# Fitting a minibinder to a CRM domain

The binder covers a mixed surface on a CRM domain-containing protein from unclassified Euryarchaeota: a partly hydrophobic helix, the loop after it, and a charged helix end leading into a strand. All structures and outcomes here are computed predictions, not assay results.

Target: MSKGVPKAISKMAKSPALEITLRIGKDGISEPFLSELVDQLKRRDLVKLKANKSISSNRKNRQQMFSEISERVGSTIVFQRGNVAVFWRTSLQ

Starting binder, 71 residues: GPRAERTAREVYEIFRELPPETVLRLLRNMSPAMIPATVAVATRSGDLEMGRMVREQGEEVEAEKRARAAQ

Co-folded model of the target and the binder:
Amino acid sequence: MSKGVPKAISKMAKSPALEITLRIGKDGISEPFLSELVDQLKRRDLVKLKANKSISSNRKNRQQMFSEISERVGSTIVFQRGNVAVFWRTSLQ
Amino acid sequence: GPRAERTAREVYEIFRELPPETVLRLLRNMSPAMIPATVAVATRSGDLEMGRMVREQGEEVEAEKRARAAQ
Repeated sequence: MSKGVPKAISKMAKSPALEITLRIGKDGISEPFLSELVDQLKRRDLVKLKANKSISSNRKNRQQMFSEISERVGSTIVFQRGNVAVFWRTSLQ
Repeated sequence: GPRAERTAREVYEIFRELPPETVLRLLRNMSPAMIPATVAVATRSGDLEMGRMVREQGEEVEAEKRARAAQ
């Protein structure tokens, strides 16, 4: 589970100090959304995003959606609760 | 308040365990109120370099936001 995620990063991901900077609206996982997420990850180590209620009807759908985002951008999910997920910029080698 | 103070102390302790370049990137999506609170905690802890770094990066992030909004 913890695949080399530093303890400090895990703690920061859970912190209320981390601001939501990206939202998933009714267009879902669009190319503009993924492009913006990648751009934010280049500038930040953690990106906290929130799925709006219009597209996150149940837990299973939310988990599948966040997992798809993770795979498509190559970024690790380090915290998820409800409609919120935090992605960690990973140096893929 | 007491919760905000506790959060700022927690953030400061996290930042002490991270490389400076990582701290600078994390500051880009911290809530605005948390930046001065974290500066205050770092300063009271005698960690003047962290306090200065957090303050200056917070100013840079706000300047960057204004520049992007003006485009």

Every mutation is in the binder, and each variant is built on and compared with the best design so far.

## Variant 1

Problem: What is the binding verdict on threonine 7 to valine with methionine 30 to glutamate?

Solution: Unfavorable: weaker binding is predicted, with no reliable pose. Binder Thr7 originally rests on target Pro16, while binder Met30 grazes target Met12, Ala17 and Glu19. Glutamate may put an unwelcome charge beside Glu19, but the two mutations cannot be separated.

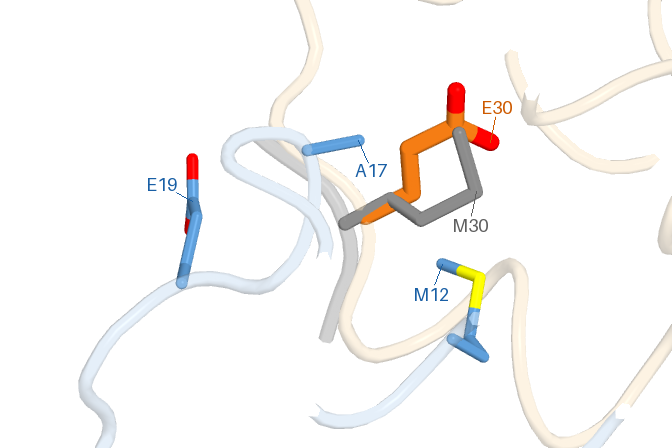
Methionine 30 to glutamate near target Met12, Ala17 and Glu19, with the old side chain gray, the new one orange and target residues blue. Only one of the repeated predictions is pictured each time, with dashes for its possible hydrogen bonds; the discussion ignores those that don't recur across predictions.

## Variant 2

Problem: Is isoleucine 14 to valine with lysine 65 to arginine favorable or unfavorable for binding?

Solution: Unfavorable, by prediction. Like isoleucine, the binder's Val14 meets target Ala8, Lys11 and Met12, but with one carbon fewer it may fill that space less well. The binder's Arg65 turns a glancing contact with target Glu19 into a salt bridge, yet the pair still loses.

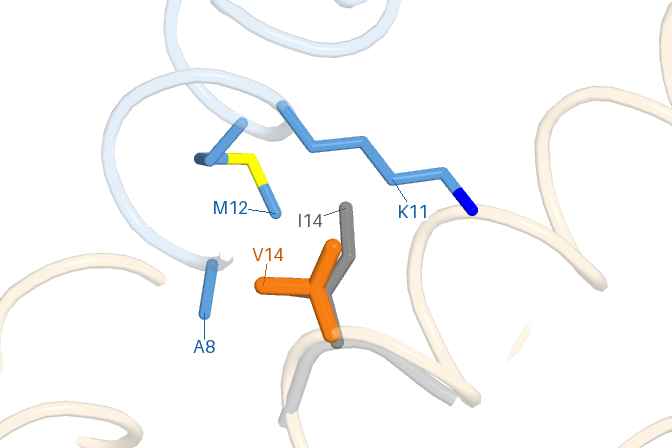
Isoleucine 14 to valine beside target Ala8, Lys11 and Met12.

## Variant 3

Problem: Does binding get better or worse with proline 32 to alanine?

Solution: Most likely neither, according to the prediction. Binder Pro32, at the start of helix 3, only brushes target Glu19, and alanine makes no lasting contact. The ring appears dispensable, but the starting design stays.

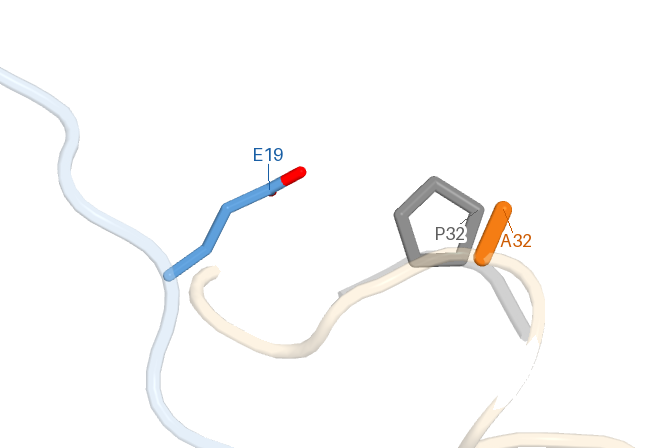
Proline 32 to alanine near target Glu19.

## Variant 4

Problem: Is the interaction reinforced by threonine 7 to phenylalanine, leucine 18 to methionine, threonine 22 to glutamate and arginine 25 to alanine?

Solution: No, it is predicted to be badly undermined, and no dependable pose emerges. Alanine cannot make binder Arg25's salt bridge to target Asp45, and glutamate brings a like charge near that aspartate. The side chains resting on target Pro16, Ala8 and Ile9 change too, so the blame cannot be assigned.

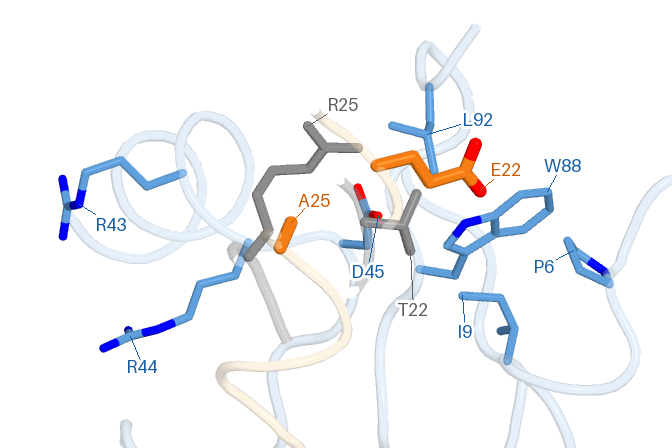
Arginine 25 to alanine and threonine 22 to glutamate near target Ile9, Arg43, Arg44 and Asp45.

## Variant 5

Problem: How does phenylalanine 15 to tyrosine compare with the best design so far in affinity?

Solution: Its predicted affinity falls short. Tyrosine leans on target Met12, which phenylalanine hardly reaches, but binder Ser31 loses its backbone hydrogen bond to target Ala17. The added hydroxyl may be awkward in these nonpolar surroundings.

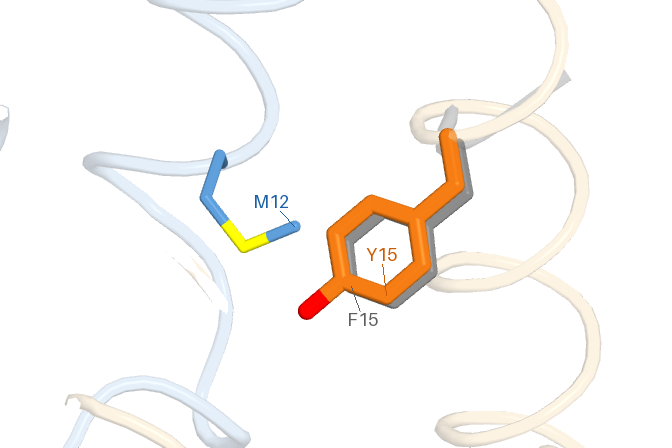
Phenylalanine 15 to tyrosine beside target Met12.

## Variant 6

Problem: Threonine 7 to isoleucine with glutamate 21 to glutamine: gain, loss or wash?

Solution: A predicted gain, and both mutations carry forward. Binder Ile7 keeps threonine's contact with target Pro16, plausibly offering the ring a better hydrophobic partner. Binder residue 21 has no regular target contact either way, though losing its charge could also contribute.

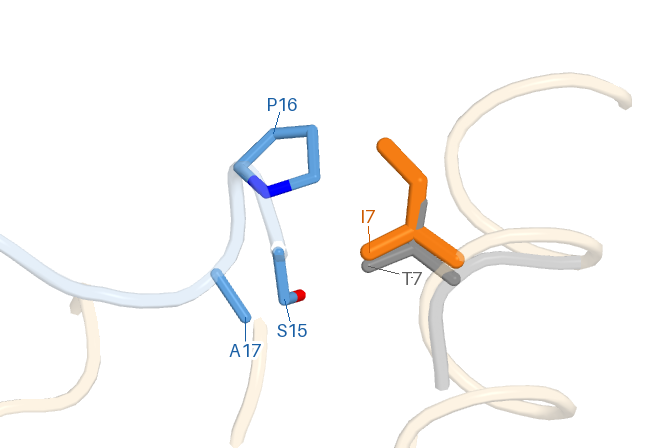
Threonine 7 to isoleucine beside target Ser15, Pro16 and Ala17.

## Variant 7

Problem: What is the verdict on asparagine 29 to tyrosine?

Solution: Strongly unfavorable: much weaker binding is predicted, without a credible pose. Binder Asn29 pairs backbone to backbone with target Glu19 and also hydrogen bonds to target Arg44 and the Leu46 backbone. A bulky ring probably cannot reproduce the small amide's fit.

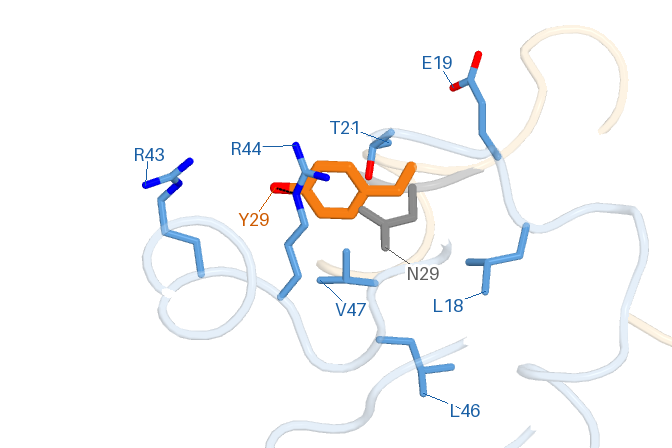
Asparagine 29 to tyrosine among target Glu19, Arg44 and Leu46.

## Variant 8

Problem: Is isoleucine 14 to leucine with asparagine 29 to arginine favorable or unfavorable?

Solution: Very unfavorable in the prediction, which settles on no trustworthy pose. Arginine replaces the compact amide with a long, positive side chain beside target Arg44, suggesting crowding and repulsion. Leucine's different branching against target Ala8, Lys11 and Met12 may also matter.

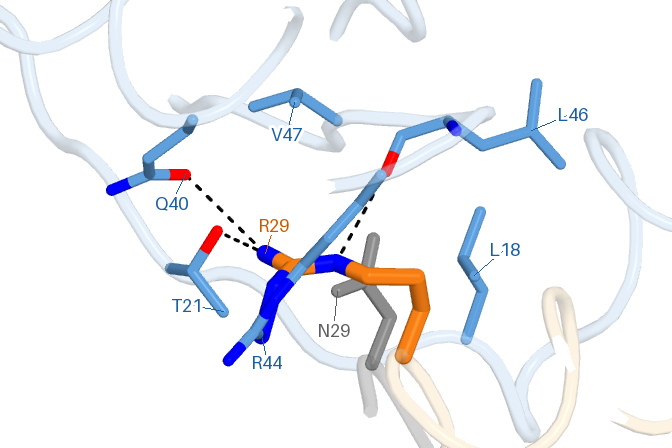
Asparagine 29 to arginine near target Thr21, Arg44 and Leu46.

## Variant 9

Problem: Does binding improve or worsen with leucine 26 to phenylalanine and methionine 30 to isoleucine?

Solution: Most likely neither; predicted binding is similar, and the pair is dropped. Binder Phe26 keeps target Met12 and trades Leu46 for Ile9 and Asp45, while binder Ile30 settles on target Ala17. Binder Ile14 and Leu18 lose some packing and Asn29 loses its bond to target Leu46, so gains and losses may cancel.

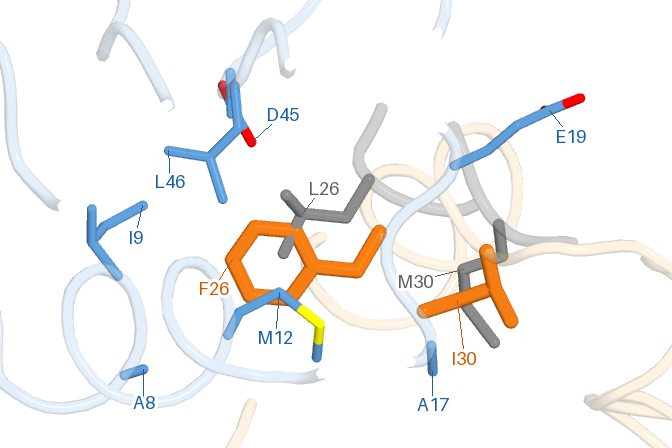
Leucine 26 to phenylalanine and methionine 30 to isoleucine near target Ile9, Met12, Ala17, Asp45 and Leu46.

## Variant 10

Problem: Is the interaction reinforced by glycine 1 to serine, alanine 37 to leucine, glutamate 56 to arginine and glutamate 60 to arginine?

Solution: Yes, it is predicted to be reinforced, and all four are kept. None of these positions holds a contact with the target before or after, so contacts do not explain the gain. An effect on the binder's fold or overall charge is possible.

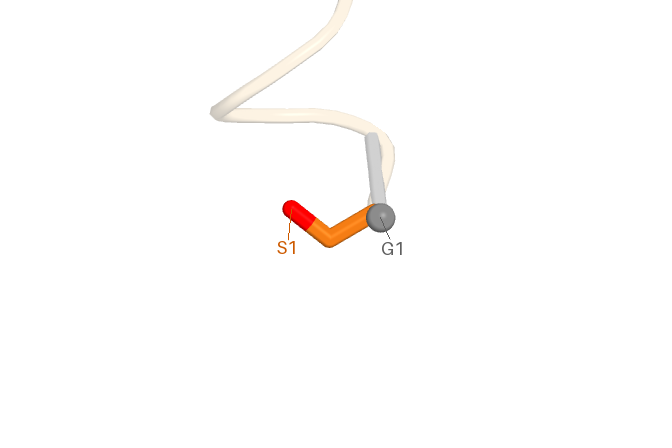
Glycine 1 to serine, with no target residue close enough to draw.

## Variant 11

Problem: How does affinity compare after threonine 22 to arginine, arginine 25 to glutamine, asparagine 29 to histidine and methionine 30 to lysine?

Solution: Predicted affinity falls far short. The binder adopts a different pose, in which none of the four new residues steadily touches the target. Gone are the salt bridge to target Asp45, the hydrogen bonds to Glu19 and Leu46, and binder Met30's packing on target Met12, which together probably hold the original arrangement.

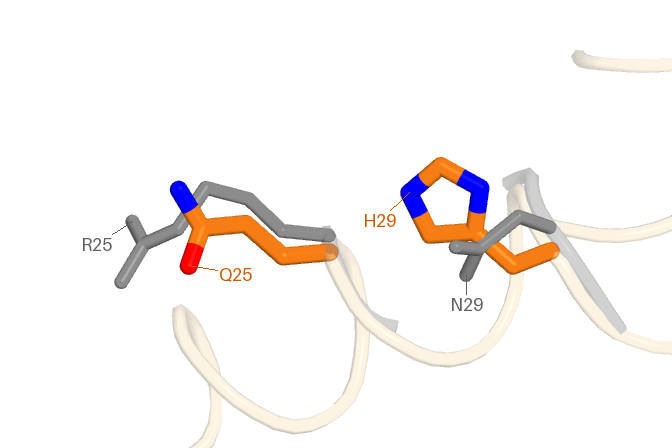
Asparagine 29 to histidine and arginine 25 to glutamine, with the old binder laid onto the new pose and no target residue close enough to draw.

## Variant 12

Problem: Lysine 65 to arginine alone: gain, loss or wash?

Solution: A predicted wash, so lysine stays. The salt bridge to target Glu19 forms again, but may add little because water competes for surface charges. This points to Val14 as the likelier problem in variant 2, although the surrounding design has since changed.

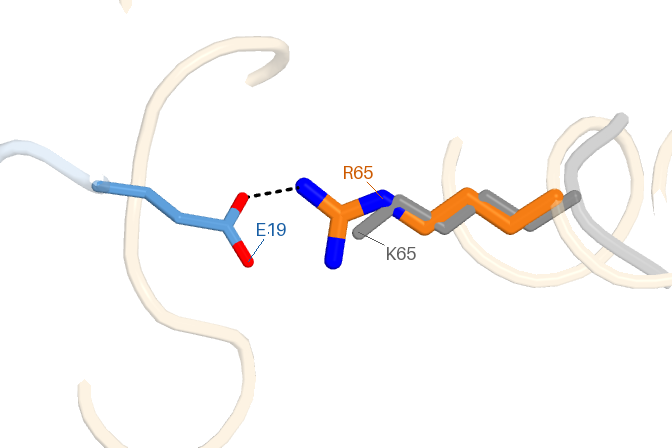
Lysine 65 to arginine beside target Glu19.

## Variant 13

Problem: What is the verdict on leucine 18 to methionine, leucine 26 to arginine, arginine 28 to methionine and asparagine 29 to glutamate?

Solution: Strongly unfavorable: predicted binding is far weaker, and the pose is uncertain. Arginine puts a charge where binder Leu26 nestles against target Met12 and Leu46, and glutamate lacks asparagine's hydrogen-bond donor. Either could be costly, as could altering the contacts of binder Leu18 or the light touch of Arg28.

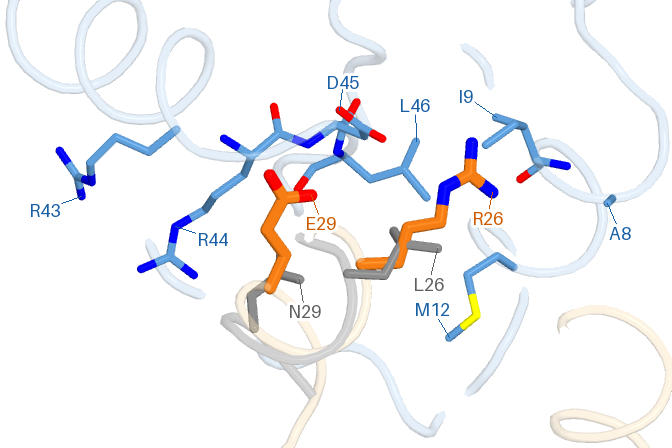
Asparagine 29 to glutamate and leucine 26 to arginine, laid onto the earlier pose near target Met12, Arg44 and Leu46.

## Variant 14

Problem: Is valine 39 to isoleucine with serine 45 to arginine favorable or unfavorable?

Solution: Neither; the pair looks neutral in the prediction and is not retained. Both positions lie in the binder's third helix and make no sustained target contact, with old or new side chains.

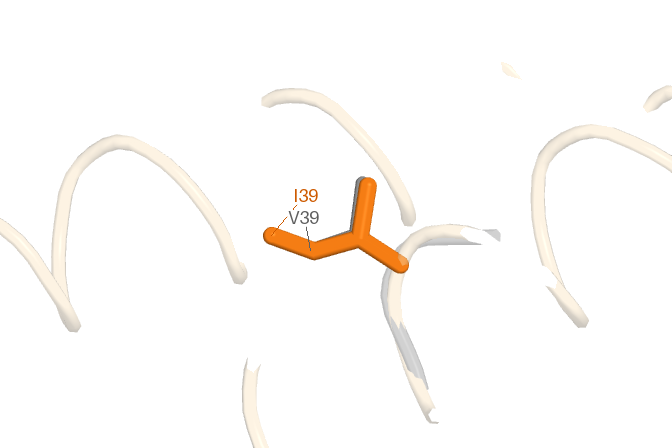
Valine 39 to isoleucine, with no target residue close enough to draw.

## Variant 15

Problem: Does binding get better or worse with isoleucine 7 to tryptophan?

Solution: Much worse, by prediction. Tryptophan still lies against target Pro16, and binder Glu17 even gains a salt bridge to target Lys11, so the contacts alone do not explain the drop. The large ring may be too bulky for this loop.

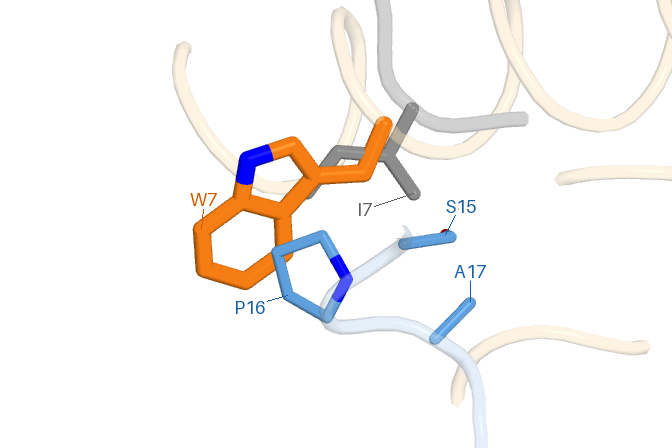
Isoleucine 7 to tryptophan beside target Ser15, Pro16 and Ala17.

## Variant 16

Problem: Is the interaction reinforced by isoleucine 7 to valine, isoleucine 14 to threonine, arginine 25 to methionine and methionine 34 to alanine?

Solution: No, it is predicted to be severely undermined. Binder Thr14 keeps target Ala8 but loses Lys11 and Met12, and binder Met25 touches target Asp45 without a salt bridge. Binder Val7 and Ala34 still reach target Pro16 and Ala17, respectively, with less hydrophobic surface. Several losses probably add up.

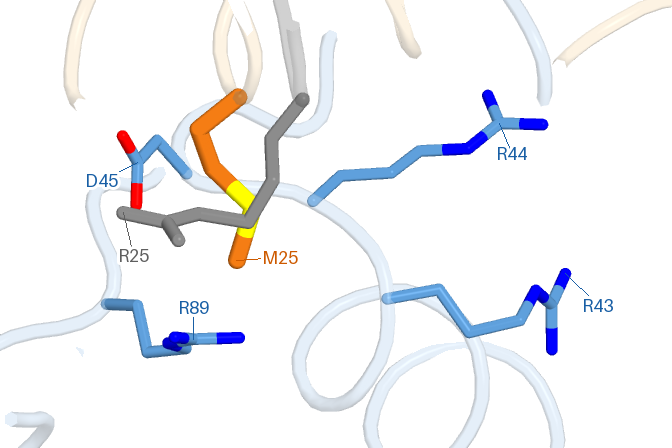
Arginine 25 to methionine near target Arg43, Arg44, Asp45 and Arg89.

## Variant 17

Problem: How does affinity compare after arginine 3 to glutamine, leucine 26 to isoleucine, asparagine 29 to methionine and methionine 34 to leucine?

Solution: It is predicted to fall short. Binder Ile26 and Leu34 keep their predecessors' partners, while Gln3 loses a faint contact with target Pro16. Flexible Met29 preserves the backbone bond to target Glu19 and lies against target Thr21, Arg44 and Val47. It gives up the bond to target Leu46, a plausible but unisolated cause.

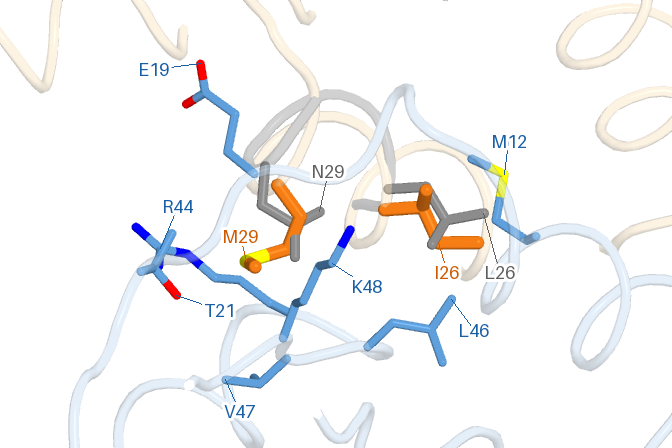
Asparagine 29 to methionine and leucine 26 to isoleucine near target Met12, Glu19, Thr21, Arg44, Leu46 and Val47.

## Variant 18

Problem: Proline 36 to arginine: gain, loss or wash?

Solution: A large predicted gain, which carries forward. Neither residue maintains a target contact, so the effect appears indirect. Binder Arg25 gains packing on target Arg43 and Arg44, and binder Arg28 on Arg43, although binder Ser31 loses its backbone bond to target Ala17. Removing a proline from helix 3 may let the binder settle into a better shape.

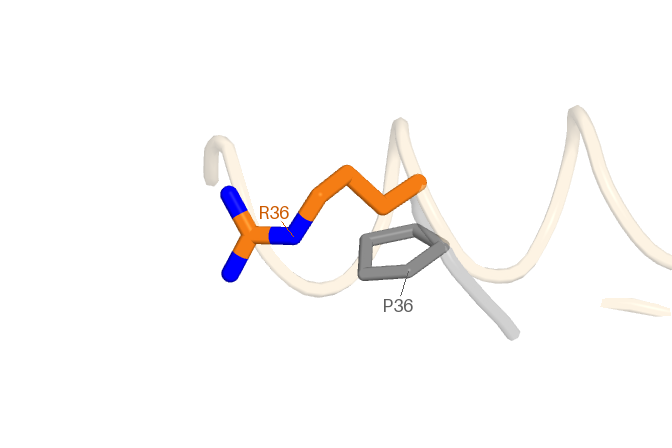
Proline 36 to arginine, with no target residue close enough to draw.

## Variant 19

Problem: What is the verdict on arginine 3 to leucine with leucine 26 to tyrosine?

Solution: Strongly unfavorable: much weaker binding is predicted, with no convincing pose. Binder Arg3 only skims target Pro16, whereas Leu26 sits against target Met12 and Leu46, making tyrosine the likelier culprit. Since phenylalanine is tolerated in variant 9, the hydroxyl may be the trouble, though neither ring is tested alone.

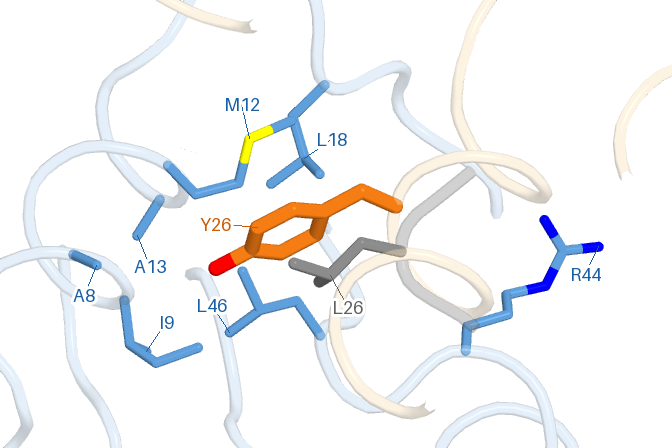
Leucine 26 to tyrosine, laid onto the earlier pose near target Ile9, Met12 and Leu46.

## What this target wants

The best design is variant 18, which also carries the mutations of variants 6 and 10. It is predicted to bind far better than the start, with a confidently modelled interface.

Final binder: SPRAERIAREVYEIFRELPPQTVLRLLRNMSPAMIRLTVAVATRSGDLEMGRMVRRQGERVEAEKRARAAQ

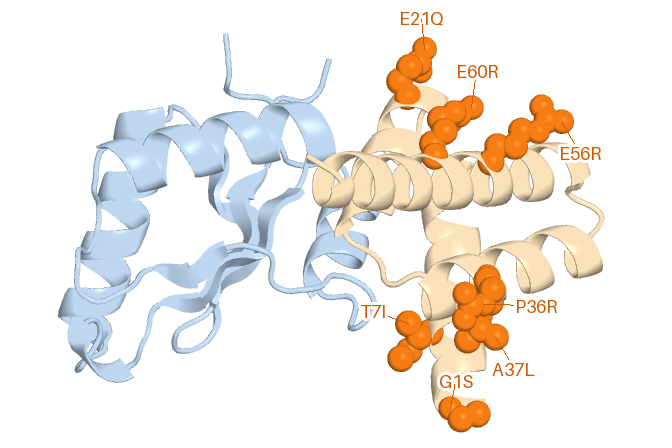
The final complex, with the target pale blue, the binder pale orange and side chains that differ from the start as orange spheres.

The predictions favor medium-sized hydrophobic side chains over the target's helix and loop. Binder Ile14, Leu18 and Leu26 together cover target Ala8, Ile9, Met12 and Leu46, while binder Ile7, Met30 and Met34 cover target Pro16 and Ala17.

Beside that patch, they favor specific polar partners. Binder Asn29 hydrogen bonds to the backbone of target Glu19, Arg44 and Leu46, and every variant replacing it fares worse. Binder Arg25 pairs with target Asp45, and binder Arg28 makes a backbone hydrogen bond with target Arg44. Away from the interface, arginine is preferred to proline at binder position 36.

The predictions argue against tryptophan at binder position 7 and tyrosine at 15 or 29. Less certainly, because other mutations accompany them, they discourage shrinking Ile14, removing Arg25, or placing tyrosine at 26 or a charge at 26 or 30. An extra contact or surface salt bridge does not by itself promise better predicted binding.